# Minibinder variants against a Streptomyces glyoxalase

The target is a glyoxalase from Streptomyces, possibly a single domain of it. Its binding site combines a strand available for backbone pairing, a nonpolar patch of aromatic and proline residues, and several charged side chains.

Target sequence: MTILKTYARLWSDDLDRALPLLEELTGEQPHLRMAFEEVALAAIGDFLVIAGPAEERARYGHGSATVVVDDLDALLTTLAYAGAVITTPATPGPTGRFLYARHADGTEIEYVEWTPELVRRIIRP

Starting minibinder, 63 residues: DKITRREVEVKVDPNADGPLFQPGRKFTMEFDDEDDNLVREDNDVLSVEGGIARVLVTTTIFD

Predicted complex (target, then binder):
Amino acid sequence: MTILKTYARLWSDDLDRALPLLEELTGEQPHLRMAFEEVALAAIGDFLVIAGPAEERARYGHGSATVVVDDLDALLTTLAYAGAVITTPATPGPTGRFLYARHADGTEIEYVEWTPELVRRIIRP
Amino acid sequence: DKITRREVEVKVDPNADGPLFQPGRKFTMEFDDEDDNLVREDNDVLSVEGGIARVLVTTTIFD
């Protein structure tokens, strides 16, 4: 099991308001954008911006980071061994299967296994 | 523009709260390919039966 990418999560009312500073700071354009209902997301550098009305964006998670792994089942084994608690079971999402886990110290993280195609396009272009 | 369509099957857990994979739901993804062309994937969930979601993926490459 390998961590492929880690995103710090940022929350915003409006993606277009959040992106200009991140573009300047990272020197990059977003490499992935997603939209579902009133929520828009953008991955840029090591940031994941989750934008939309506060009520709508809150429904899509509360973890501090999103961690992309190559094997979610192997990750589950490691988390169990370390005494982490699964707060959202493995569930299909737009980029692949994801889960939320609370580590023993109280930290909550979204772990996601991207589809092979998405890994190829973004991680190993 | 180049447009292709494909149907994919996504394994879903019927006991999980997963708002994306319900009939009639739509979501989009956009990214640049290796030639710096913008690619857009429009996903339309057609059906969910027996733990399998059938999704129509329309890919548009803006070149």

All structures and binding effects here are computed rather than measured. Each round edits the template, meaning the best design so far, and is compared with it.

## Round 1: V12L

With V12L, the binder is expected to bind about as tightly. The binder's loop residue Val12 rests against target Pro92, whereas the longer leucine only grazes it. Binder Ala16 gains contact with target Thr91, but there is no net benefit, and the template stays.

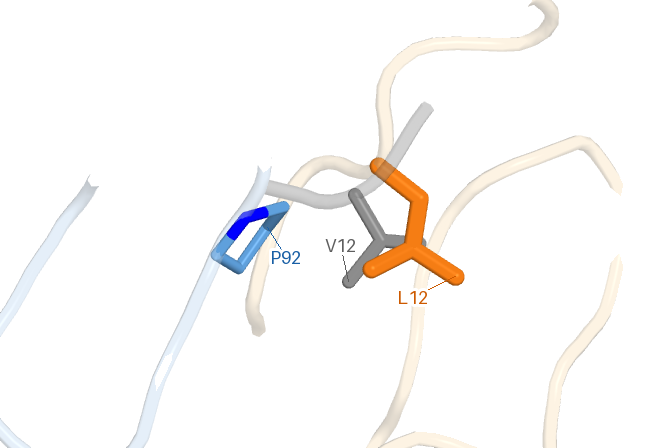
V12L beside target Pro92, with the old side chain gray, the new one orange and the target blue. Dashes in these pictures mark polar contacts in a single prediction; only those that persist from model to model count as bonds in the text.

## Round 2: V10M

With V10M, the binder is predicted to grip the target worse. Val10, in the binder's first strand, lightly touches target Pro92. The methionine variant cannot be placed on the target with confidence, so contacts cannot explain the loss. Valine stays.

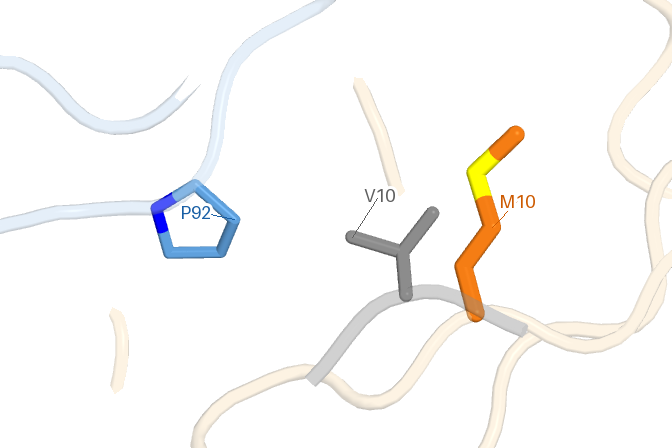
V10M beside target Pro92.

## Round 3: L20F

Under L20F, the modelled interaction is strongly favoured. The binder's loop residue Leu20 lies against target Phe36, Gly93 and Pro94. Phenylalanine keeps these partners and also reaches target Phe98, suggesting that a broad, flat ring fills this nonpolar patch better than a branched chain. L20F enters the template.

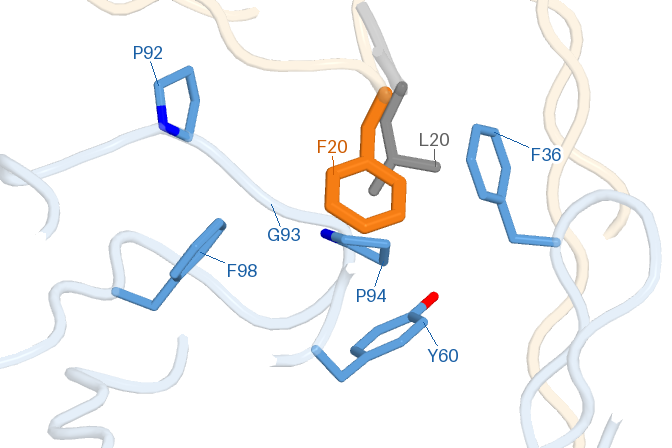
L20F among target Phe36, Tyr60, Gly93, Pro94 and Phe98.

## Round 4: R25H and M29V

R25H with M29V is predicted to bind more loosely than the template. In the binder's second strand, His25 retains arginine's contact with target Phe36 but loses the salt bridge to Glu37, as might be expected of a shorter, mostly neutral side chain. Binder Val29 meets target Met34 and Pro94, as methionine does. The lost charge pair or valine's smaller size could be responsible, and neither edit is kept.

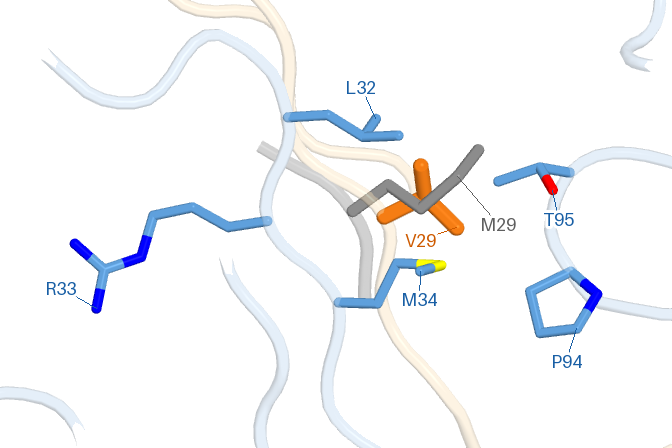
M29V near target Met34, Pro94 and Thr95.

## Round 5: D33N

With D33N, binding is expected to be about as tight. Binder Asp33 only brushes target Arg121, and asparagine makes no lasting contact. The negative charge appears to contribute little here, and the template is unchanged.

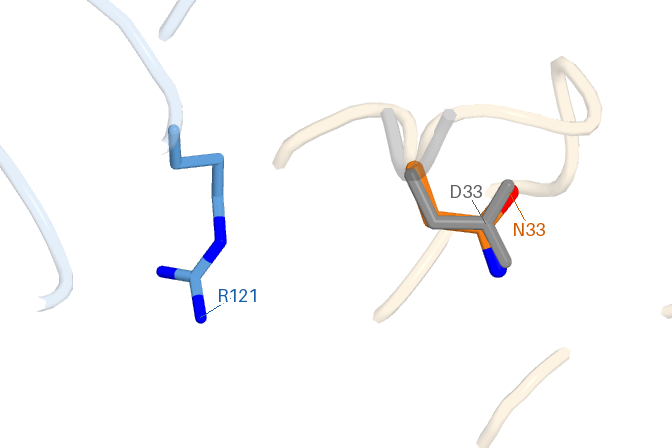
D33N near target Arg121.

## Round 6: R25M and F27M

With R25M and F27M, the computed grip is worse. Binder Met25 touches target Phe36, Glu37 and Tyr60 but cannot form arginine's salt bridge. Binder Met27 keeps phenylalanine's partners, target Phe36 and Pro94, while binder Pro19 loses contact with Phe36. Flexible methionines may be poor substitutes for the charge, the ring or both. Both edits are dropped.

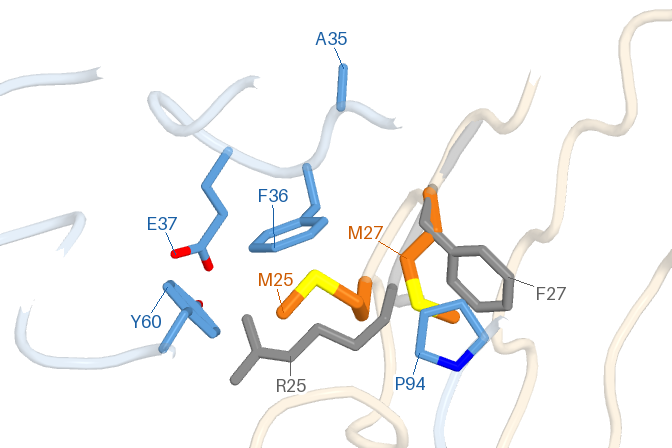
R25M and F27M with target Phe36, Glu37, Tyr60 and Pro94.

## Round 7: A16D and E30K

Under A16D and E30K, interaction is predicted to be disfavoured. Binder Ala16 leans on target Pro89, whereas aspartate finds no steady partner. Binder position 30 keeps its backbone hydrogen bond to target Arg33, but lysine brings a positive charge near that arginine. Repulsion and lost loop packing are both plausible causes. The template stays.

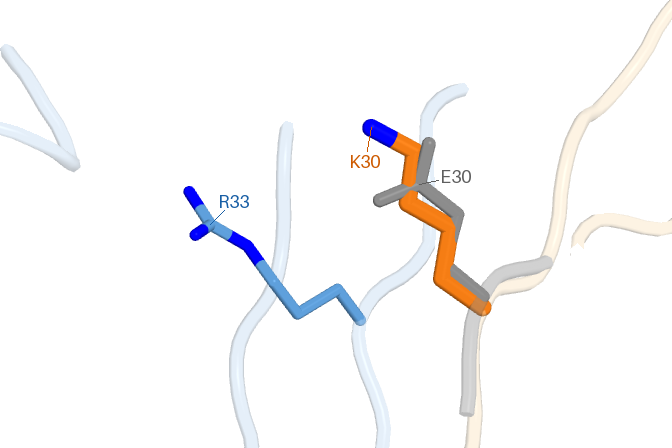
E30K beside target Arg33.

## Round 8: K26R and M29Y

K26R with M29Y is predicted to bind far more loosely. In the template, binder Lys26 skims target Phe36, and binder Met29 sits against target Met34 and Pro94. The variant has no reliable bound arrangement, so crowding by the rigid tyrosine is only a guess. Neither edit is kept.

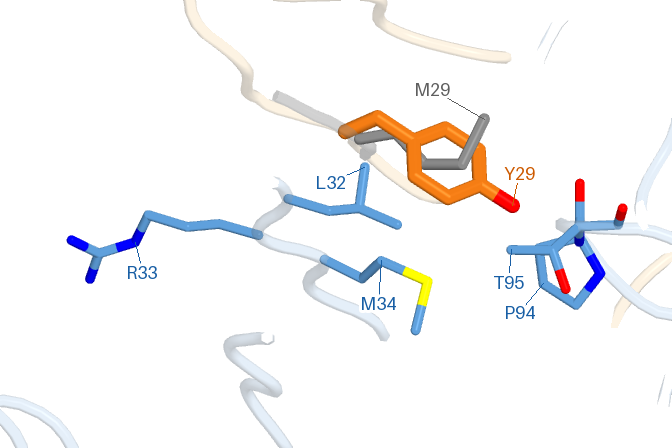
M29Y near target Leu32, Met34 and Pro94.

## Round 9: D17S and F20M

With D17S and F20M, the binder is expected to bind much less tightly. Binder position 17 remains at the fringe of target Thr91 and Pro92. Binder Met20 keeps target Phe36 and Pro94 and meets Tyr60, but loses Gly93 and Phe98. Removing the ring is a likely cause, though D17S may contribute. Both are dropped.

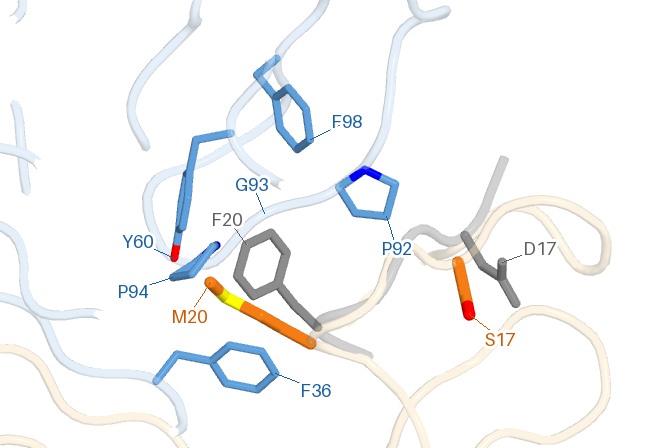
D17S and F20M with target Phe36, Tyr60, Pro92, Pro94 and Phe98.

## Round 10: F20V and K26G

With F20V and K26G, the modelled grip is far worse. Binder Val20 touches target Phe36 and Pro94 but falls short of Gly93 and Phe98, and binder Pro19 and Arg25 lose their packing against target Phe36. Binder position 26 still only grazes that ring, although glycine could loosen the strand. The template stays.

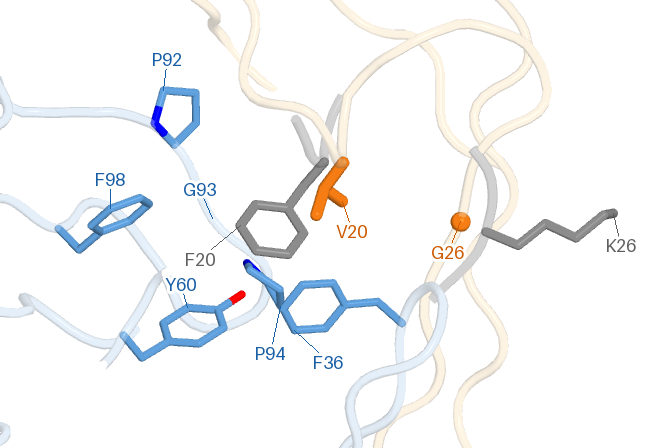
F20V and K26G with target Phe36, Gly93, Pro94 and Phe98.

## Round 11: F20Y and R25A

Under F20Y and R25A, the predicted interaction is essentially unaffected. Binder Tyr20 preserves phenylalanine's contacts and adds a hydrogen bond to target Tyr60. Binder Ala25 gives up both target Phe36 and the salt bridge to Glu37. A gain may be cancelling a loss, but neither edit is tested alone, and neither is kept.

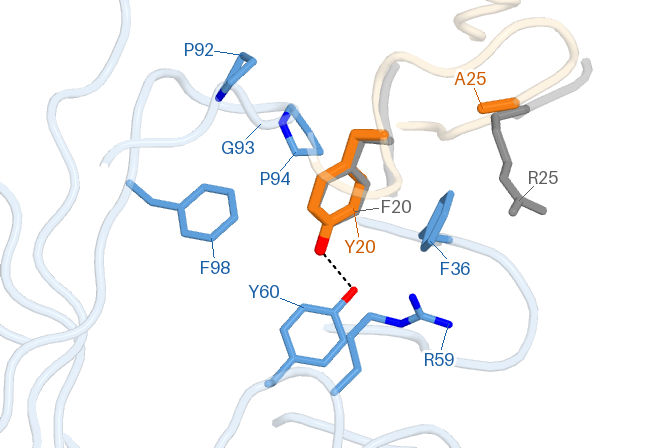
F20Y and R25A with target Phe36, Tyr60, Pro94 and Phe98.

## Round 12: R25Y and T28Y

R25Y with T28Y is computed to bind far more loosely. Binder Tyr25 hydrogen-bonds to target Glu37, but arginine's salt bridge and its contact with target Phe36 are gone. Binder Tyr28 keeps threonine's backbone bond to target Ala35 and adds packing there. These gains, and a new salt bridge from binder Glu34 to target Arg120, apparently do not compensate. Both edits are dropped.

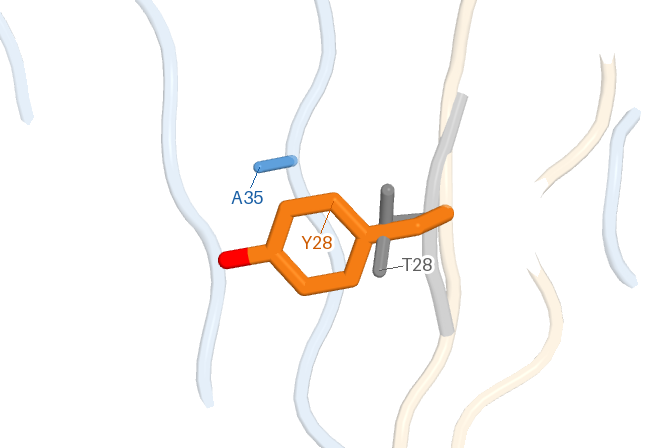
T28Y beside target Ala35.

## Round 13: G18N and M29L

With G18N and M29L, the binder is expected to bind more tightly. Binder Gly18 hardly reaches target Thr91, whereas asparagine hydrogen-bonds to the backbone of target Pro92. Binder Leu29 retains methionine's contacts with target Met34 and Pro94, while binder Ala16 and Pro19 lose their packing. The new bond may anchor the loop, and leucine may fit with less flexibility, but their shares are unknown. Both enter the template.

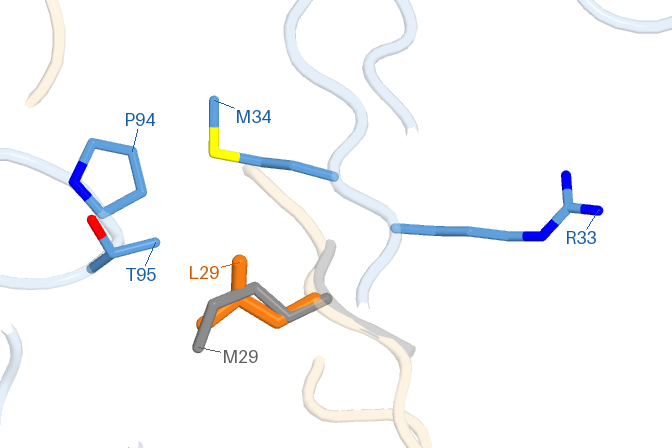
M29L near target Met34, Pro94 and Thr95.

## Round 14: K11H and D32L

With K11H and D32L, the predicted grip is about the same. Binder position 11 skims target Pro92 either way. Binder Leu32 brushes target Arg121, as aspartate does, and also His31. Both side chains seem too peripheral to add useful packing, and the template stays.

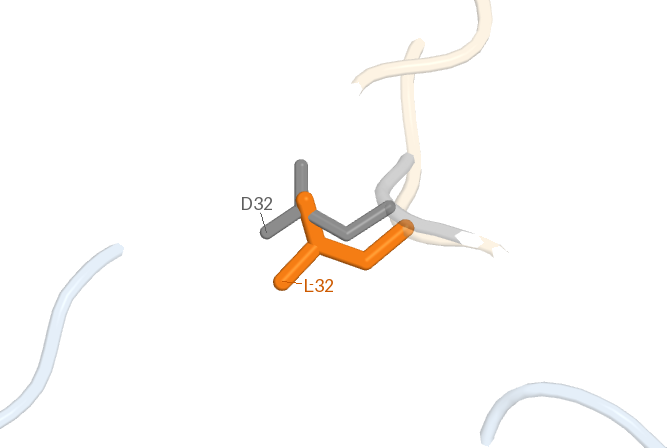
D32L, with no target residue close enough to be drawn.

## Round 15: F20M

Under F20M, the modelled interaction is disfavoured. In this template, binder Phe20 contacts target Phe36, Tyr60, Gly93, Pro94 and Phe98, of which methionine keeps only Phe36 and Pro94. Binder Arg25 also loses target Phe36, though binder Asn18 gains a hydrogen bond to target Thr91. This lone edit supports the inference that the ring matters, and phenylalanine stays.

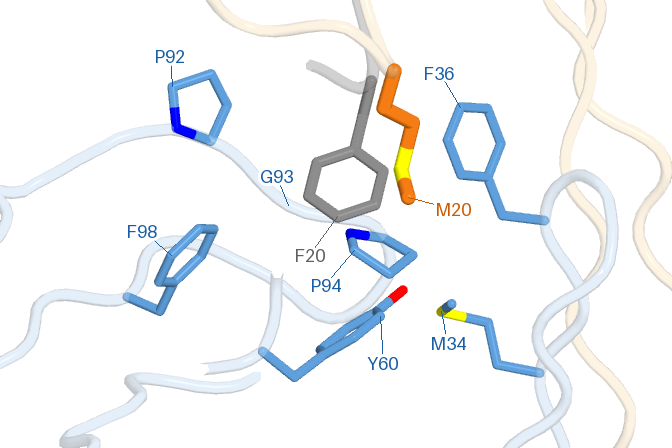
F20M among target Phe36, Tyr60, Gly93, Pro94 and Phe98.

## Round 16: R25K and D32Y

R25K with D32Y is predicted to bind more tightly than the template. Binder Lys25 preserves both the contact with target Phe36 and the salt bridge to Glu37. Binder Tyr32 lightly touches target Gln29, Pro30 and His31, in addition to aspartate's neighbour Arg121. These small contact changes do not clearly explain the gain. Both edits are carried forward.

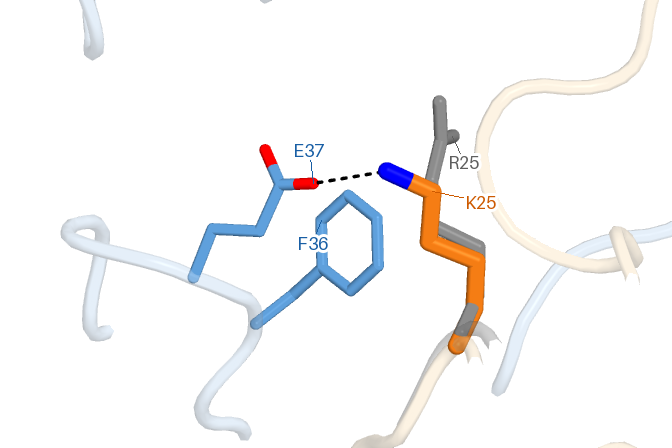
R25K beside target Phe36 and Glu37.

## Round 17: E30K and Y32F

With E30K and Y32F, binding is expected to be much weaker. Binder Lys30 keeps the backbone bond to target Arg33, while binder Phe32 loses tyrosine's faint contacts with target Gln29 and Arg121. E30K also accompanies the loss in round 7, which is consistent with repulsion from target Arg33, although neither round isolates it. The template stays.

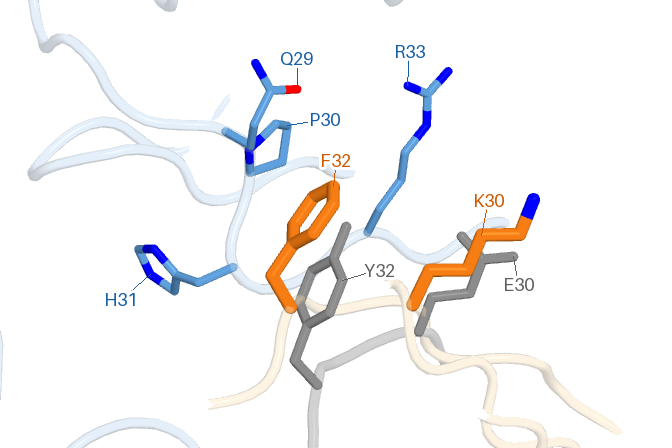
E30K and Y32F with target Gln29, Pro30, His31 and Arg33.

## Round 18: V10W and T28Y

With V10W and T28Y, the computed grip is worse. Binder Trp10 keeps valine's contact with target Pro92 and extends to Gly96. Binder Tyr28 again adds packing to its backbone bond with target Ala35. The added contacts do not explain the loss, though bulky rings might strain the fit. Neither edit is kept.

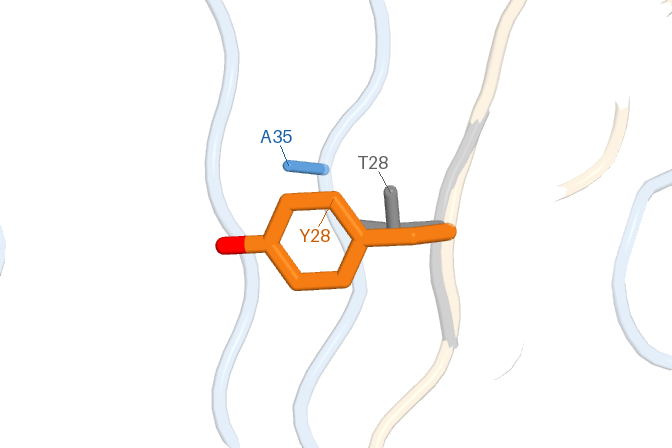
T28Y next to target Ala35.

## Round 19: V10I and K11E

V10I with K11E is predicted to be roughly indistinguishable from the template. Binder Ile10, branched like valine, rests against the same target Pro92. Binder position 11 only grazes that proline with either charge, which may be why the reversal is tolerated. The template is unchanged.

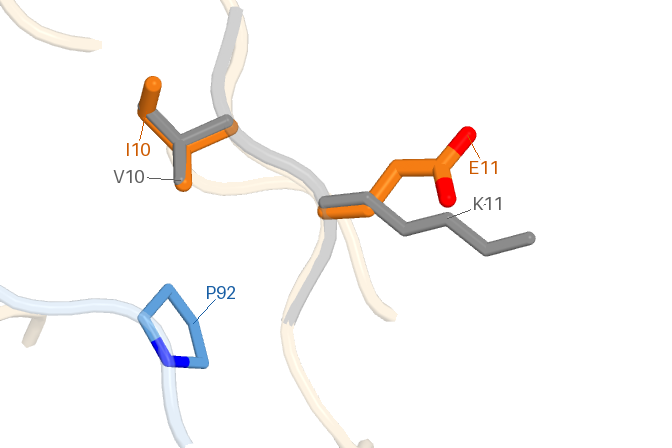
V10I and K11E near target Pro92.

## The final design

The best design is the template from round 16, carrying G18N, L20F, R25K, M29L and D32Y. It is predicted to bind far better than the start, and its interface is modelled with confidence.

Final sequence: DKITRREVEVKVDPNADNPFFQPGKKFTLEFYDEDDNLVREDNDVLSVEGGIARVLVTTTIFD

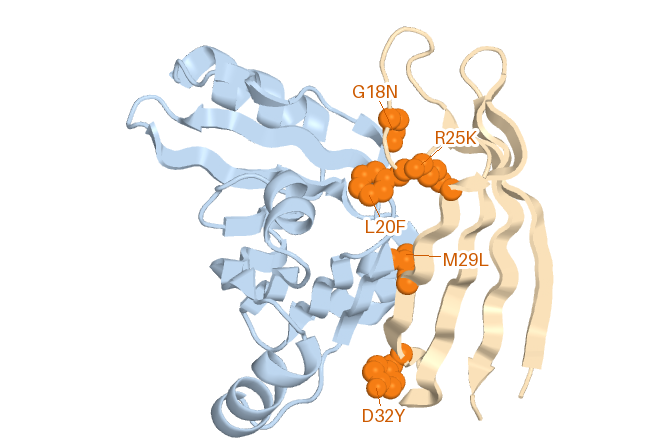
The final complex, with the target pale blue, the binder pale orange and side chains that differ from the start as orange spheres.

## What this target wants from a binder

The predictions favour an aromatic ring at binder position 20, against target Phe36, Tyr60, Gly93, Pro94 and Phe98. Phenylalanine has the clearest support, and tyrosine may also serve. Binder Val10, Val12, Phe21, Phe27 and Leu29 extend the nonpolar contact along target Pro92 to Pro94, while binder Phe31 meets target Leu32, Leu118 and Arg121.

Among polar contacts, the models favour backbone pairing of binder Thr28 and Glu30 with target Ala35 and Arg33, and a long, positive side chain at binder position 25 facing target Glu37. Binder Asn18 bonds to the target's Pro92 backbone, and binder Glu34 and Asp36 form salt bridges with target Arg120 and Arg124. G18N with M29L, and R25K with D32Y, are supported only as pairs.

The predictions argue against leucine, methionine or valine at binder position 20, and against methionine at 10. With less certainty, because the edits come in pairs, they also discourage tryptophan at 10, tyrosine at 28 or 29, lysine at 30 and removal of the charge at 25.